# Reviewing a minibinder against an antibiotic biosynthesis monooxygenase

A phenylalanine projects from a helix of the target, an antibiotic biosynthesis monooxygenase from Pseudomonadota, and meets both a helix and a strand of an 87-residue minibinder. All structures and binding effects described here come from computation, not measurement.

Target sequence: MDEENFLKAWQDDAHFMKQQPGFISTQLHRAVGESPTYLNYAVWDTMADFRAAFSHPEFRAKLSAYPTSAVASPHLFQKVAVPGICVA

Starting binder: RRRRDDDDDDNRELLLFLLFLLNQSRGNRRAQRLAQRLIAAVEEAAAGGEPAVVSMEDIFDVMLTLYKDIDDDGPVIFPYVVRLARQ

Modelled complex:
């Protein structure tokens, strides 16, 4: 029930976000095993575009659709170049 | 009946994350105040034996306030982990 509601809320959010300036990609992952834990991995072109999208009143209104059981731990990262291994 | 034990575990995990945000908000008084208010709400709920009411919107408010003035020309990677405490 809550997992179905979570997926519906996420779908609605993602549909909106895909239309915003600077959106690059999003991918939802589910933890292996029995834990109902999800990782959403999203990429945006700039911090300004990210802030504009996540401050948008339409997006803010959609957050209430998530089940109250959903506990989120968001973080922001930038790519790091490590020579010979990965690029920024 | 396991609901209260589950609520204690969920409140503890939420509190740990909010304390992490509070630490990340050093030098940002507004973000600190927002995180502290959420921490107080979690502590009050735990004292009453109830699940904390800290929404995704509340958490995103702290995050956006924390990064409000950061200027960045390159791509931003935004991962977030969501756990469904009542599943």
């Amino acid at each position: 029930m809550d997992e179905e509601n979570f997926l519906k809320a996420w779908q609605d959010d993602a549909h909106f976000m895909k239309q915003q300036p600077g959106f690059i990609s999003t991918q939802l992952h589910r933890a292996v095993g029995e834990s109902p834990t999800y990782l959403n991995y999203a990429v945006w072109d700039t911090m300004a575009d990210f802030r504009a999208a996540f401050s948008h009143p339409e997006f803010r209104a959609k957050l209430s659709a998530y089940p109250t059981s959903a506990v989120a731990s968001p973080h922001l990262f930038q790519k790091v170049a490590v020579p010979g291994i990965c690029v920024a | 009946r396991r609901r209260r034990d589950d609520d204690d575990d969920d409140n503890r995990e939420l509190l740990l994350f909010l304390l992490f945000l509070l630490n990340q908000s050093r030098g940002n008084r507004r973000a600190q105040r927002l995180a502290q208010r959420l921490i107080a709400a979690v502590e009050e709920a735990a004292a009453g034996g109830e699940p904390a009411v800290v929404s995704m919107e509340d958490i995103f408010d702290v995050m956006l306030t924390l990064y409000k003035d950061i200027d960045d020309d390159g791509p931003v990677i935004f991962p977030y982990v969501v756990r469904l405490a009542r599943q």

That phenylalanine, Phe54, forms a hydrophobic patch with the target's Phe50, Phe59, Leu63 and Pro74, covered by the binder's third helix. The binder's strand, positions 76 to 84, pairs with a target strand on each side, while its first helix lies over the target's Ser73 to His75. Below, mutations and spelled-out residues belong to the binder, and three-letter names belong to the target.

## The strand and its flanking loops

Round 1 changes lysine 68 to glutamate and alanine 85 to leucine. Both are loop residues making backbone hydrogen bonds, the lysine to Arg51 and the alanine to Ser69. The pair ranks higher than the start and becomes the running best. Leucine keeps its backbone bond and adds packing against Val71, while glutamate hardly reaches Arg51. The added nonpolar contact may help, as may removing a positive charge near an arginine.

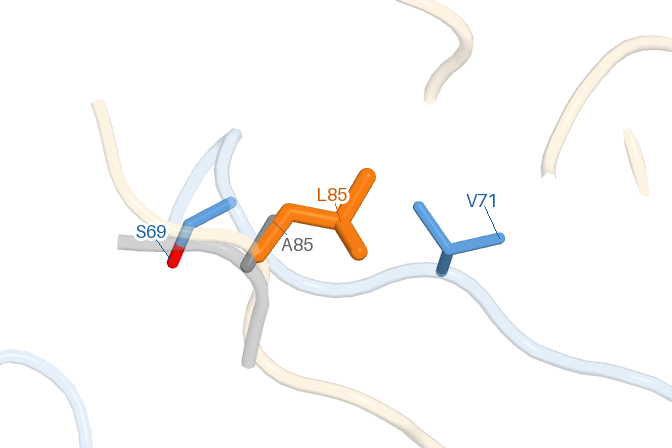
Alanine 85 to leucine, with the old side chain gray, the new one orange, and target Ser69 and Val71 blue. Only one of the repeated predictions is pictured each time, with dashes for its possible hydrogen bonds; the text follows the consensus of the predictions, so the two can differ.

Round 2 combines methionine 56 to glutamine, glutamate 57 to aspartate, glutamate 68 to aspartate and arginine 83 to glutamate. The methionine rests against Tyr66, Ala70 and Ala72, glutamate 57 forms a salt bridge with Arg60 and touches Leu63, glutamate 68 grazes Arg51, and the arginine pairs with Val71's backbone. The set is computed to be unfavorable and is dropped. The binder cannot be placed reliably, so the cause is uncertain, though a polar amide may suit the methionine's hydrophobic surroundings poorly.

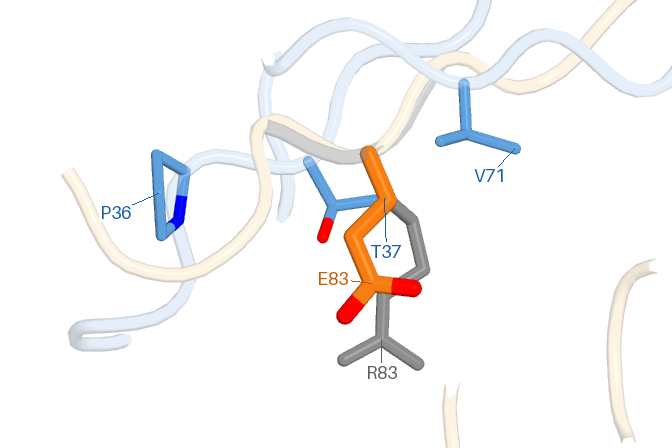
Arginine 83 to glutamate, with target Pro36, Thr37 and Val71.

In round 3, the strand takes valine 81 to tyrosine and leucine 84 to histidine. The valine pairs with Ser73; the leucine pairs with Pro36 and packs among Asp2, Glu3, Phe6, Pro36 and Ala70. The prediction is about level, and the running best stands. Tyrosine reaches Leu39, but histidine gives up the leucine's contacts and only brushes Ser69, so a gain may be offsetting a loss.

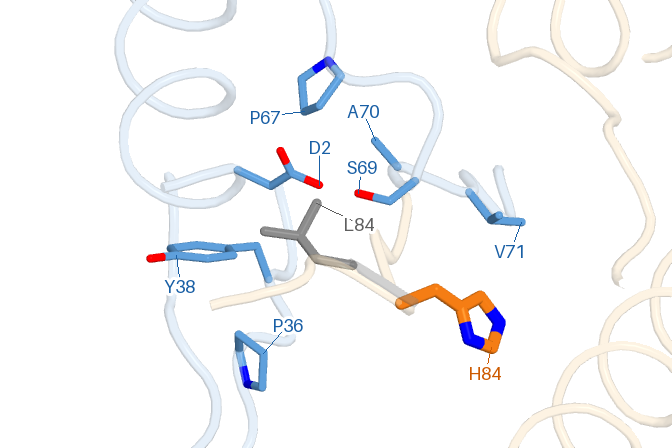
Leucine 84 to histidine, near target Asp2, Pro36, Ser69 and Ala70.

Round 4 lengthens two acids, aspartate 61 to glutamate and aspartate 72 to glutamate. The first bridges from the third helix to Arg60, and the second, in a loop, skims Met47 and Gln78. Expected affinity is essentially unchanged, and neither is kept. Glutamate 61 holds the salt bridge and glutamate 72 meets Gln78, but glutamate 57 loses its own bridge to Arg60, suggesting an even trade.

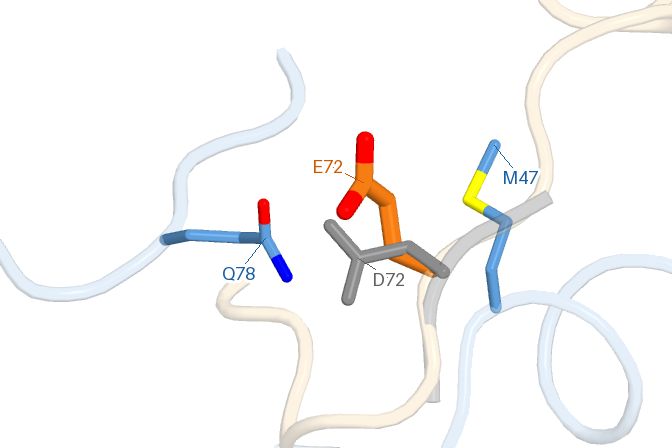
Aspartate 72 to glutamate, beside target Met47 and Gln78.

## The third helix and the strand beside it

Round 5 makes one mutation, leucine 64 to isoleucine, where the third helix touches Phe54. It ranks alongside the running best, so leucine stays. Isoleucine lies against the same ring, which seems indifferent to where the side chain branches.

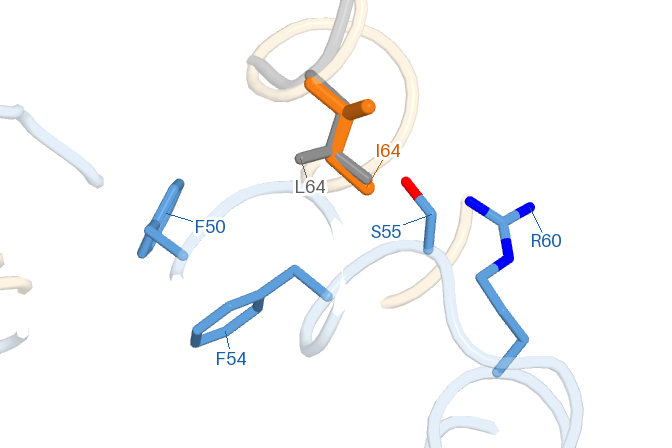
Leucine 64 to isoleucine, with target Phe50, Phe54, Ser55 and Arg60.

Round 6 brings phenylalanine 17 to leucine, leucine 64 to serine, tyrosine 67 to tryptophan and valine 82 to tryptophan. Beforehand, position 17 in the first helix touches Ala72 and Ser73, 64 touches Phe54, 67 touches Leu76 and Arg51, and 82 packs against Phe6, Ala70 and Ala72. The design comes out about even in the prediction and is set aside. Both tryptophans spread further, 67 onto residues including Phe50 and Phe54, and 82 onto Trp10, Tyr38 and Tyr66. Losses elsewhere, including glutamate 57's salt bridge, may cancel that extra packing.

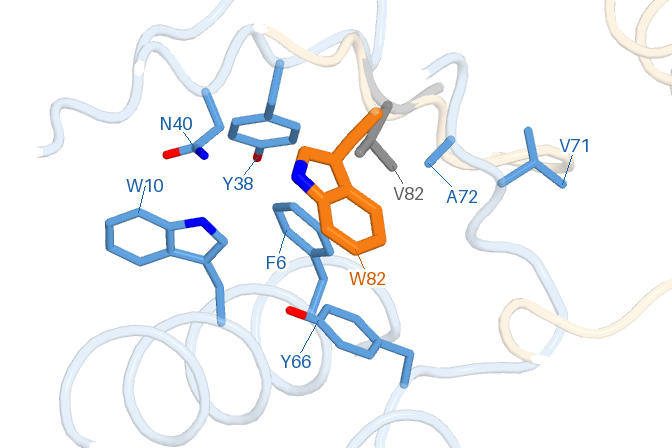
Valine 82 to tryptophan, among target Phe6, Trp10, Tyr38 and Tyr66.

Round 7 tries leucine 64 to glutamate, proline 75 to leucine, arginine 83 to glutamine and leucine 85 to valine. Leucine 64 covers Phe54, the loop proline lies loosely near Trp44 and Asp45, and the other two contact Val71. This combination ranks lower and is discarded. No dependable bound structure emerges. A charge against Phe54 or a floppier loop could be responsible, but no contacts are available to settle it.

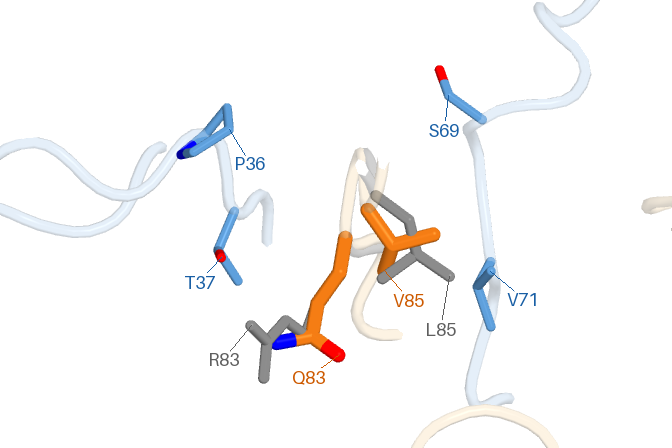
Arginine 83 to glutamine and leucine 85 to valine, with target Pro36, Thr37, Ser69 and Val71.

Round 8 joins phenylalanine 17 to leucine with glutamine 24 to valine, isoleucine 70 to tyrosine and phenylalanine 78 to threonine. Position 17 touches Ala72 and Ser73, 24 grazes His75, 70 rests on Met47, and 78 reaches from the strand to Phe50, Phe54, Pro74, His75 and Leu76. The computed effect is neutral, and nothing carries forward. Threonine sheds the Phe54, Pro74 and His75 contacts but hydrogen-bonds to Ala42's backbone. That bond, another from tyrosine 70 to Gln78, and valine 24's packing against His75 may compensate.

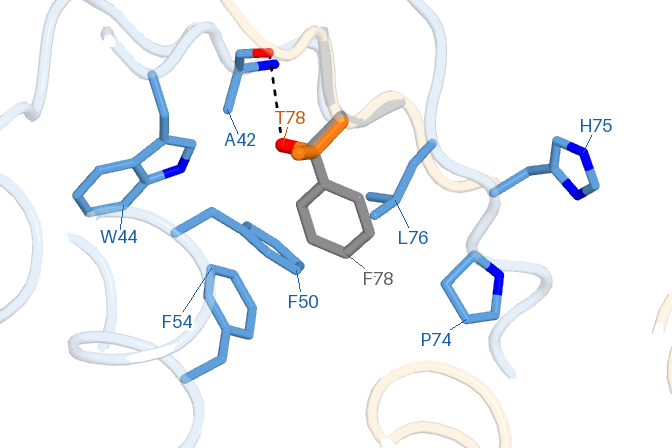
Phenylalanine 78 to threonine, near target Ala42, Phe50, Phe54 and Leu76.

Round 9 changes only phenylalanine 60 to tryptophan, on the helix face that meets Phe54, Phe59 and Leu63. The mutation is expected to enhance affinity and enters the running best. Tryptophan contacts Phe59, Leu63 and Pro74, and tyrosine 80 gains a hydrogen bond to Trp10. The larger ring probably fills the space between the target's helix and strand more completely.

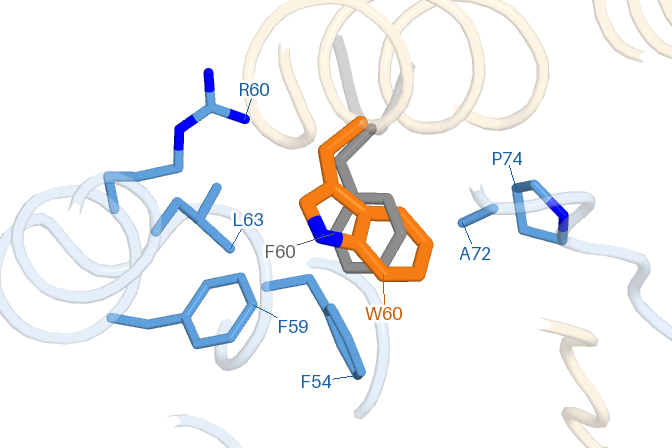
Phenylalanine 60 to tryptophan, among target Phe54, Phe59, Leu63 and Pro74.

Round 10 alters the middle of the strand with tyrosine 80 to histidine and valine 81 to alanine. The tyrosine bonds to Trp10 and packs against Asn40 and Pro74, while the valine pairs with Ser73. The variant comes out behind in the prediction and is dropped. Backbone pairing survives, but the Trp10 bond disappears. That loss may matter, as may alanine's weaker preference for strands.

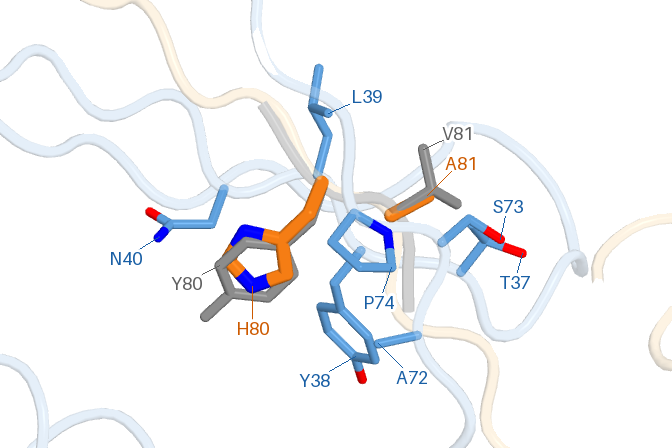
Tyrosine 80 to histidine and valine 81 to alanine, with target Asn40, Ser73 and Pro74.

## The first helix and the aromatic patch

Round 11 pairs glutamine 24 to histidine with leucine 64 to phenylalanine, at positions touching His75 and Phe54 respectively. The result ranks lower, leaving the running best in place. Histidine still meets His75, but the new phenylalanine lies against Arg51 and Ser55 instead of Phe54, and methionine 63 loses Phe50. The ring may be too bulky for the leucine's place.

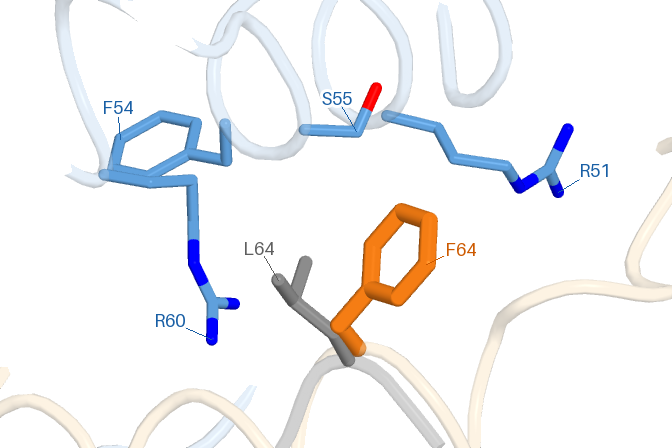
Leucine 64 to phenylalanine, with target Arg51, Phe54, Ser55 and Arg60.

Round 12 introduces phenylalanine 17 to tyrosine and phenylalanine 78 to leucine. The first ring lies along Val71, Ala72 and Ser73, and the second sits among Phe50, Phe54 and their neighbors. Together they are computed to be favorable, and both are kept. Tyrosine shifts toward Pro74 and His75 and hydrogen-bonds to Pro74's backbone, while leucine retains Phe50, Phe54 and Leu76 and adds packing against Ala42. The new bond may contribute, and the smaller leucine may be what lets tryptophan 60 reach Phe50.

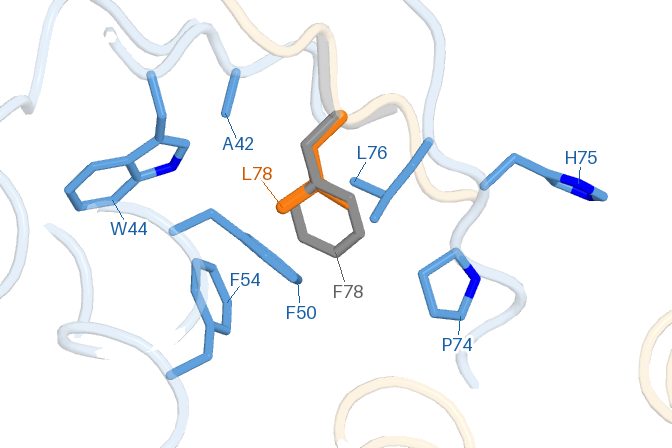
Phenylalanine 78 to leucine, among target Ala42, Phe50, Phe54 and Leu76.

Round 13 tests phenylalanine 20 to leucine, glutamate 68 to threonine, proline 75 to tyrosine and valine 81 to tyrosine. The phenylalanine covers His75, the glutamate and proline make only glancing contacts, and the valine pairs with Ser73. These mutations are expected to reduce affinity and are left behind. Tyrosine 75 gains Ile24, Val43 and Lys79, and tyrosine 81 gains Leu39. However, leucine 20 has no lasting contact and tyrosine 17 loses Pro74 and His75, so a loosened first helix may outweigh the additions.

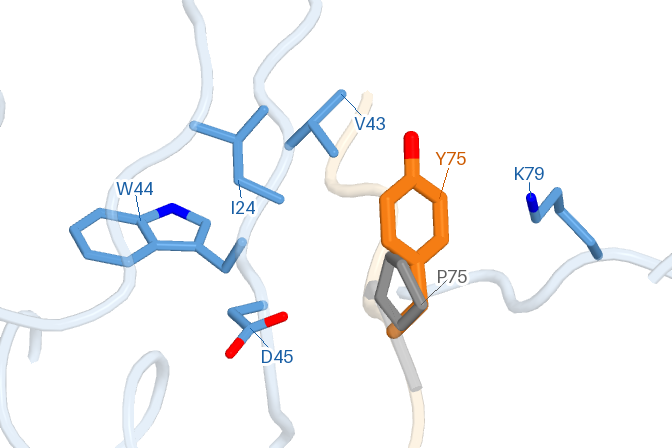
Proline 75 to tyrosine, near target Ile24, Val43, Asp45 and Lys79.

## The polar rim and the ends of the strand

Round 14 makes glutamate 57 to alanine and arginine 83 to lysine. The glutamate bridges to Arg60 and touches Leu63, and the arginine pairs with Val71. The ranking hardly moves, and neither is adopted. Alanine has only a backbone hydrogen bond to Arg60, while lysine preserves the strand pairing. This salt bridge appears dispensable, as exposed ones often are.

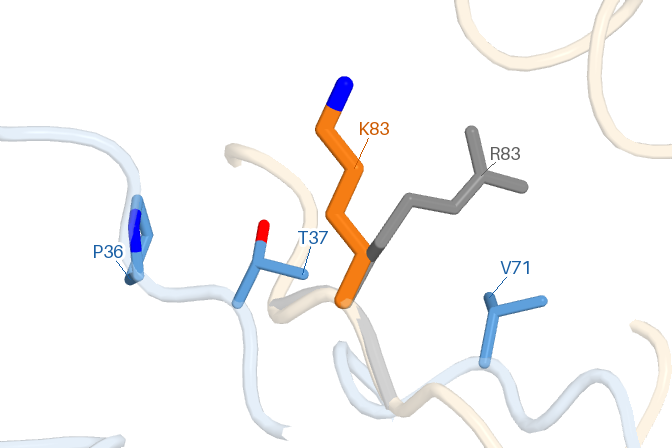
Arginine 83 to lysine, with target Pro36, Thr37 and Val71.

Round 15 combines phenylalanine 20 to tryptophan, leucine 64 to serine, isoleucine 70 to valine and leucine 84 to lysine. In order, the old residues touch His75, the surface around Phe54, Met47, and the site around Phe6 and Pro36. The prediction puts this design behind, and it is dropped. Positions 20 and 70 keep their partners, but serine trades its packing for a hydrogen bond to Arg60, and lysine moves to Ser69 and Val71. Losing both leucines' packing may be too costly, although each was replaced in an earlier neutral combination.

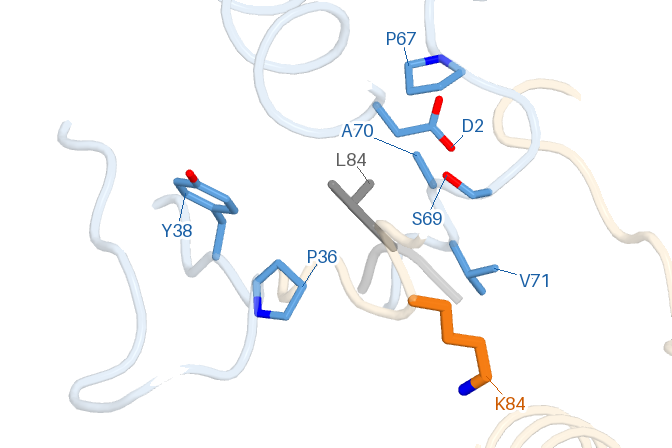
Leucine 84 to lysine, near target Pro36, Ser69, Ala70 and Val71.

Round 16 isolates aspartate 72 to alanine, at a loop position just within reach of Thr46, Met47 and Gln78. Predicted affinity stays about the same, as does the running best. Alanine settles against Gln78 while isoleucine 70 loses Met47, and the acid seems to contribute little.

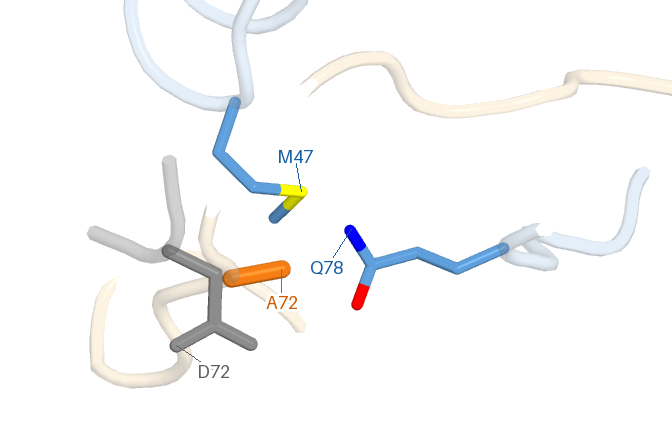
Aspartate 72 to alanine, beside target Met47 and Gln78.

## The surfaces around Phe50 and Val71

Round 17 changes methionine 63 to phenylalanine and leucine 85 to arginine. The methionine lies on Pro74, His75 and Leu76; the leucine pairs with Ser69 and touches Val71. The pair comes out ahead in the prediction and is carried forward. Phenylalanine keeps the methionine's partners and adds Phe50, plausibly extending the aromatic cluster. Arginine preserves the leucine's contacts, probably using its nonpolar stem against Val71. Either mutation could supply the gain.

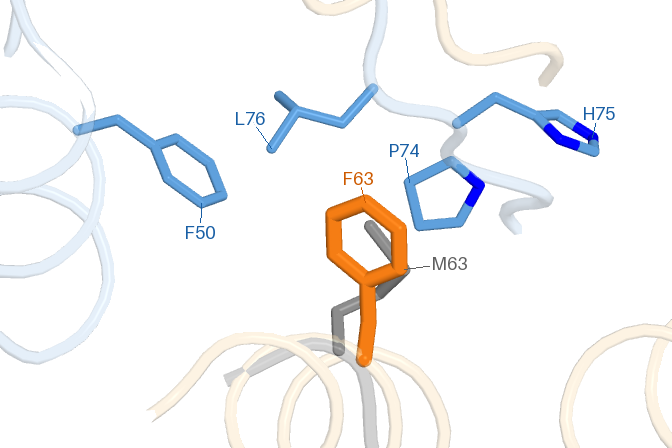
Methionine 63 to phenylalanine, among target Phe50, Pro74, His75 and Leu76.

Round 18 brings leucine 14 to isoleucine, leucine 64 to valine, isoleucine 70 to valine and aspartate 72 to alanine. Position 14 in the first helix skims Val71, 64 touches Phe50 and Phe54, 70 touches Met47 and Arg51, and 72 touches Gln78. The set ranks higher and is kept. Isoleucine 14 now packs against Val71, valine 64 retains Phe54, and valine 70 keeps its partners. Alanine 72 eases away from Gln78, which gains a bond from the backbone of aspartate 73. Closer first-helix packing or a resettled loop may explain the result.

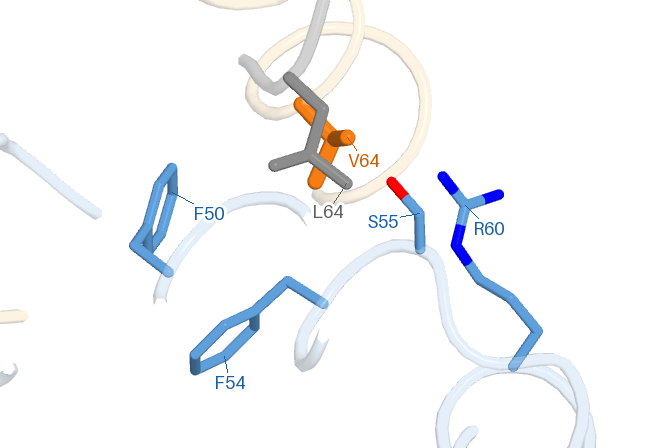
Leucine 64 to valine, with target Phe50, Phe54, Ser55 and Arg60.

## The whole interface

The round 18 design is the overall best, ranking far higher than the start, with a confidently predicted interface.

Final binder: RRRRDDDDDDNREILLYLLFLLNQSRGNRRAQRLAQRLIAAVEEAAAGGEPAVVSMEDIWDVFVTLYEDVDADGPVILPYVVRLRRQ

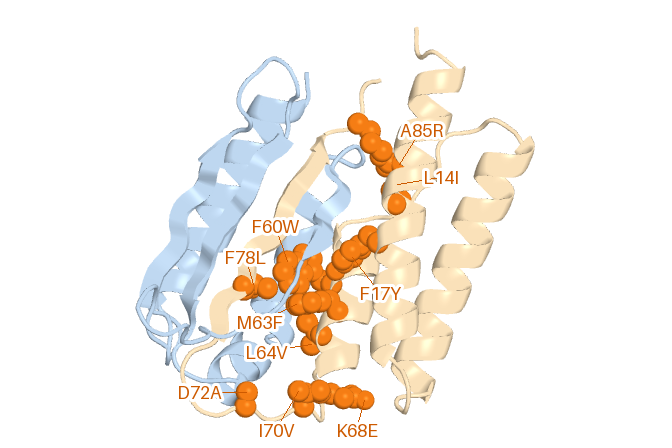
The final complex, with the target pale blue, the binder pale orange, and side chains that differ from the start as orange spheres.

The predictions favor a binder strand paired along both edges, with hydrophobic side chains over the target's aromatic patch. Tryptophan at 60 is the only gain isolated by a single mutation. Phenylalanine at 63, leucine at 78, a hydrogen-bonding tyrosine at 17, and side chains reaching Val71 from 14 and 85 all belong to favorable combinations. Position 64 accepts leucine, isoleucine or valine against Phe54, and the acids at 57 and 72 look optional.

The predictions also favor keeping phenylalanine 20, methionine 56, proline 75, tyrosine 80 and leucine 84, and avoiding a ring or a charge at 64, though this evidence comes from grouped mutations. Extra bulk is no general remedy: it appears to pay when it fills the hydrophobic patch while the neighboring helix and strand stay seated.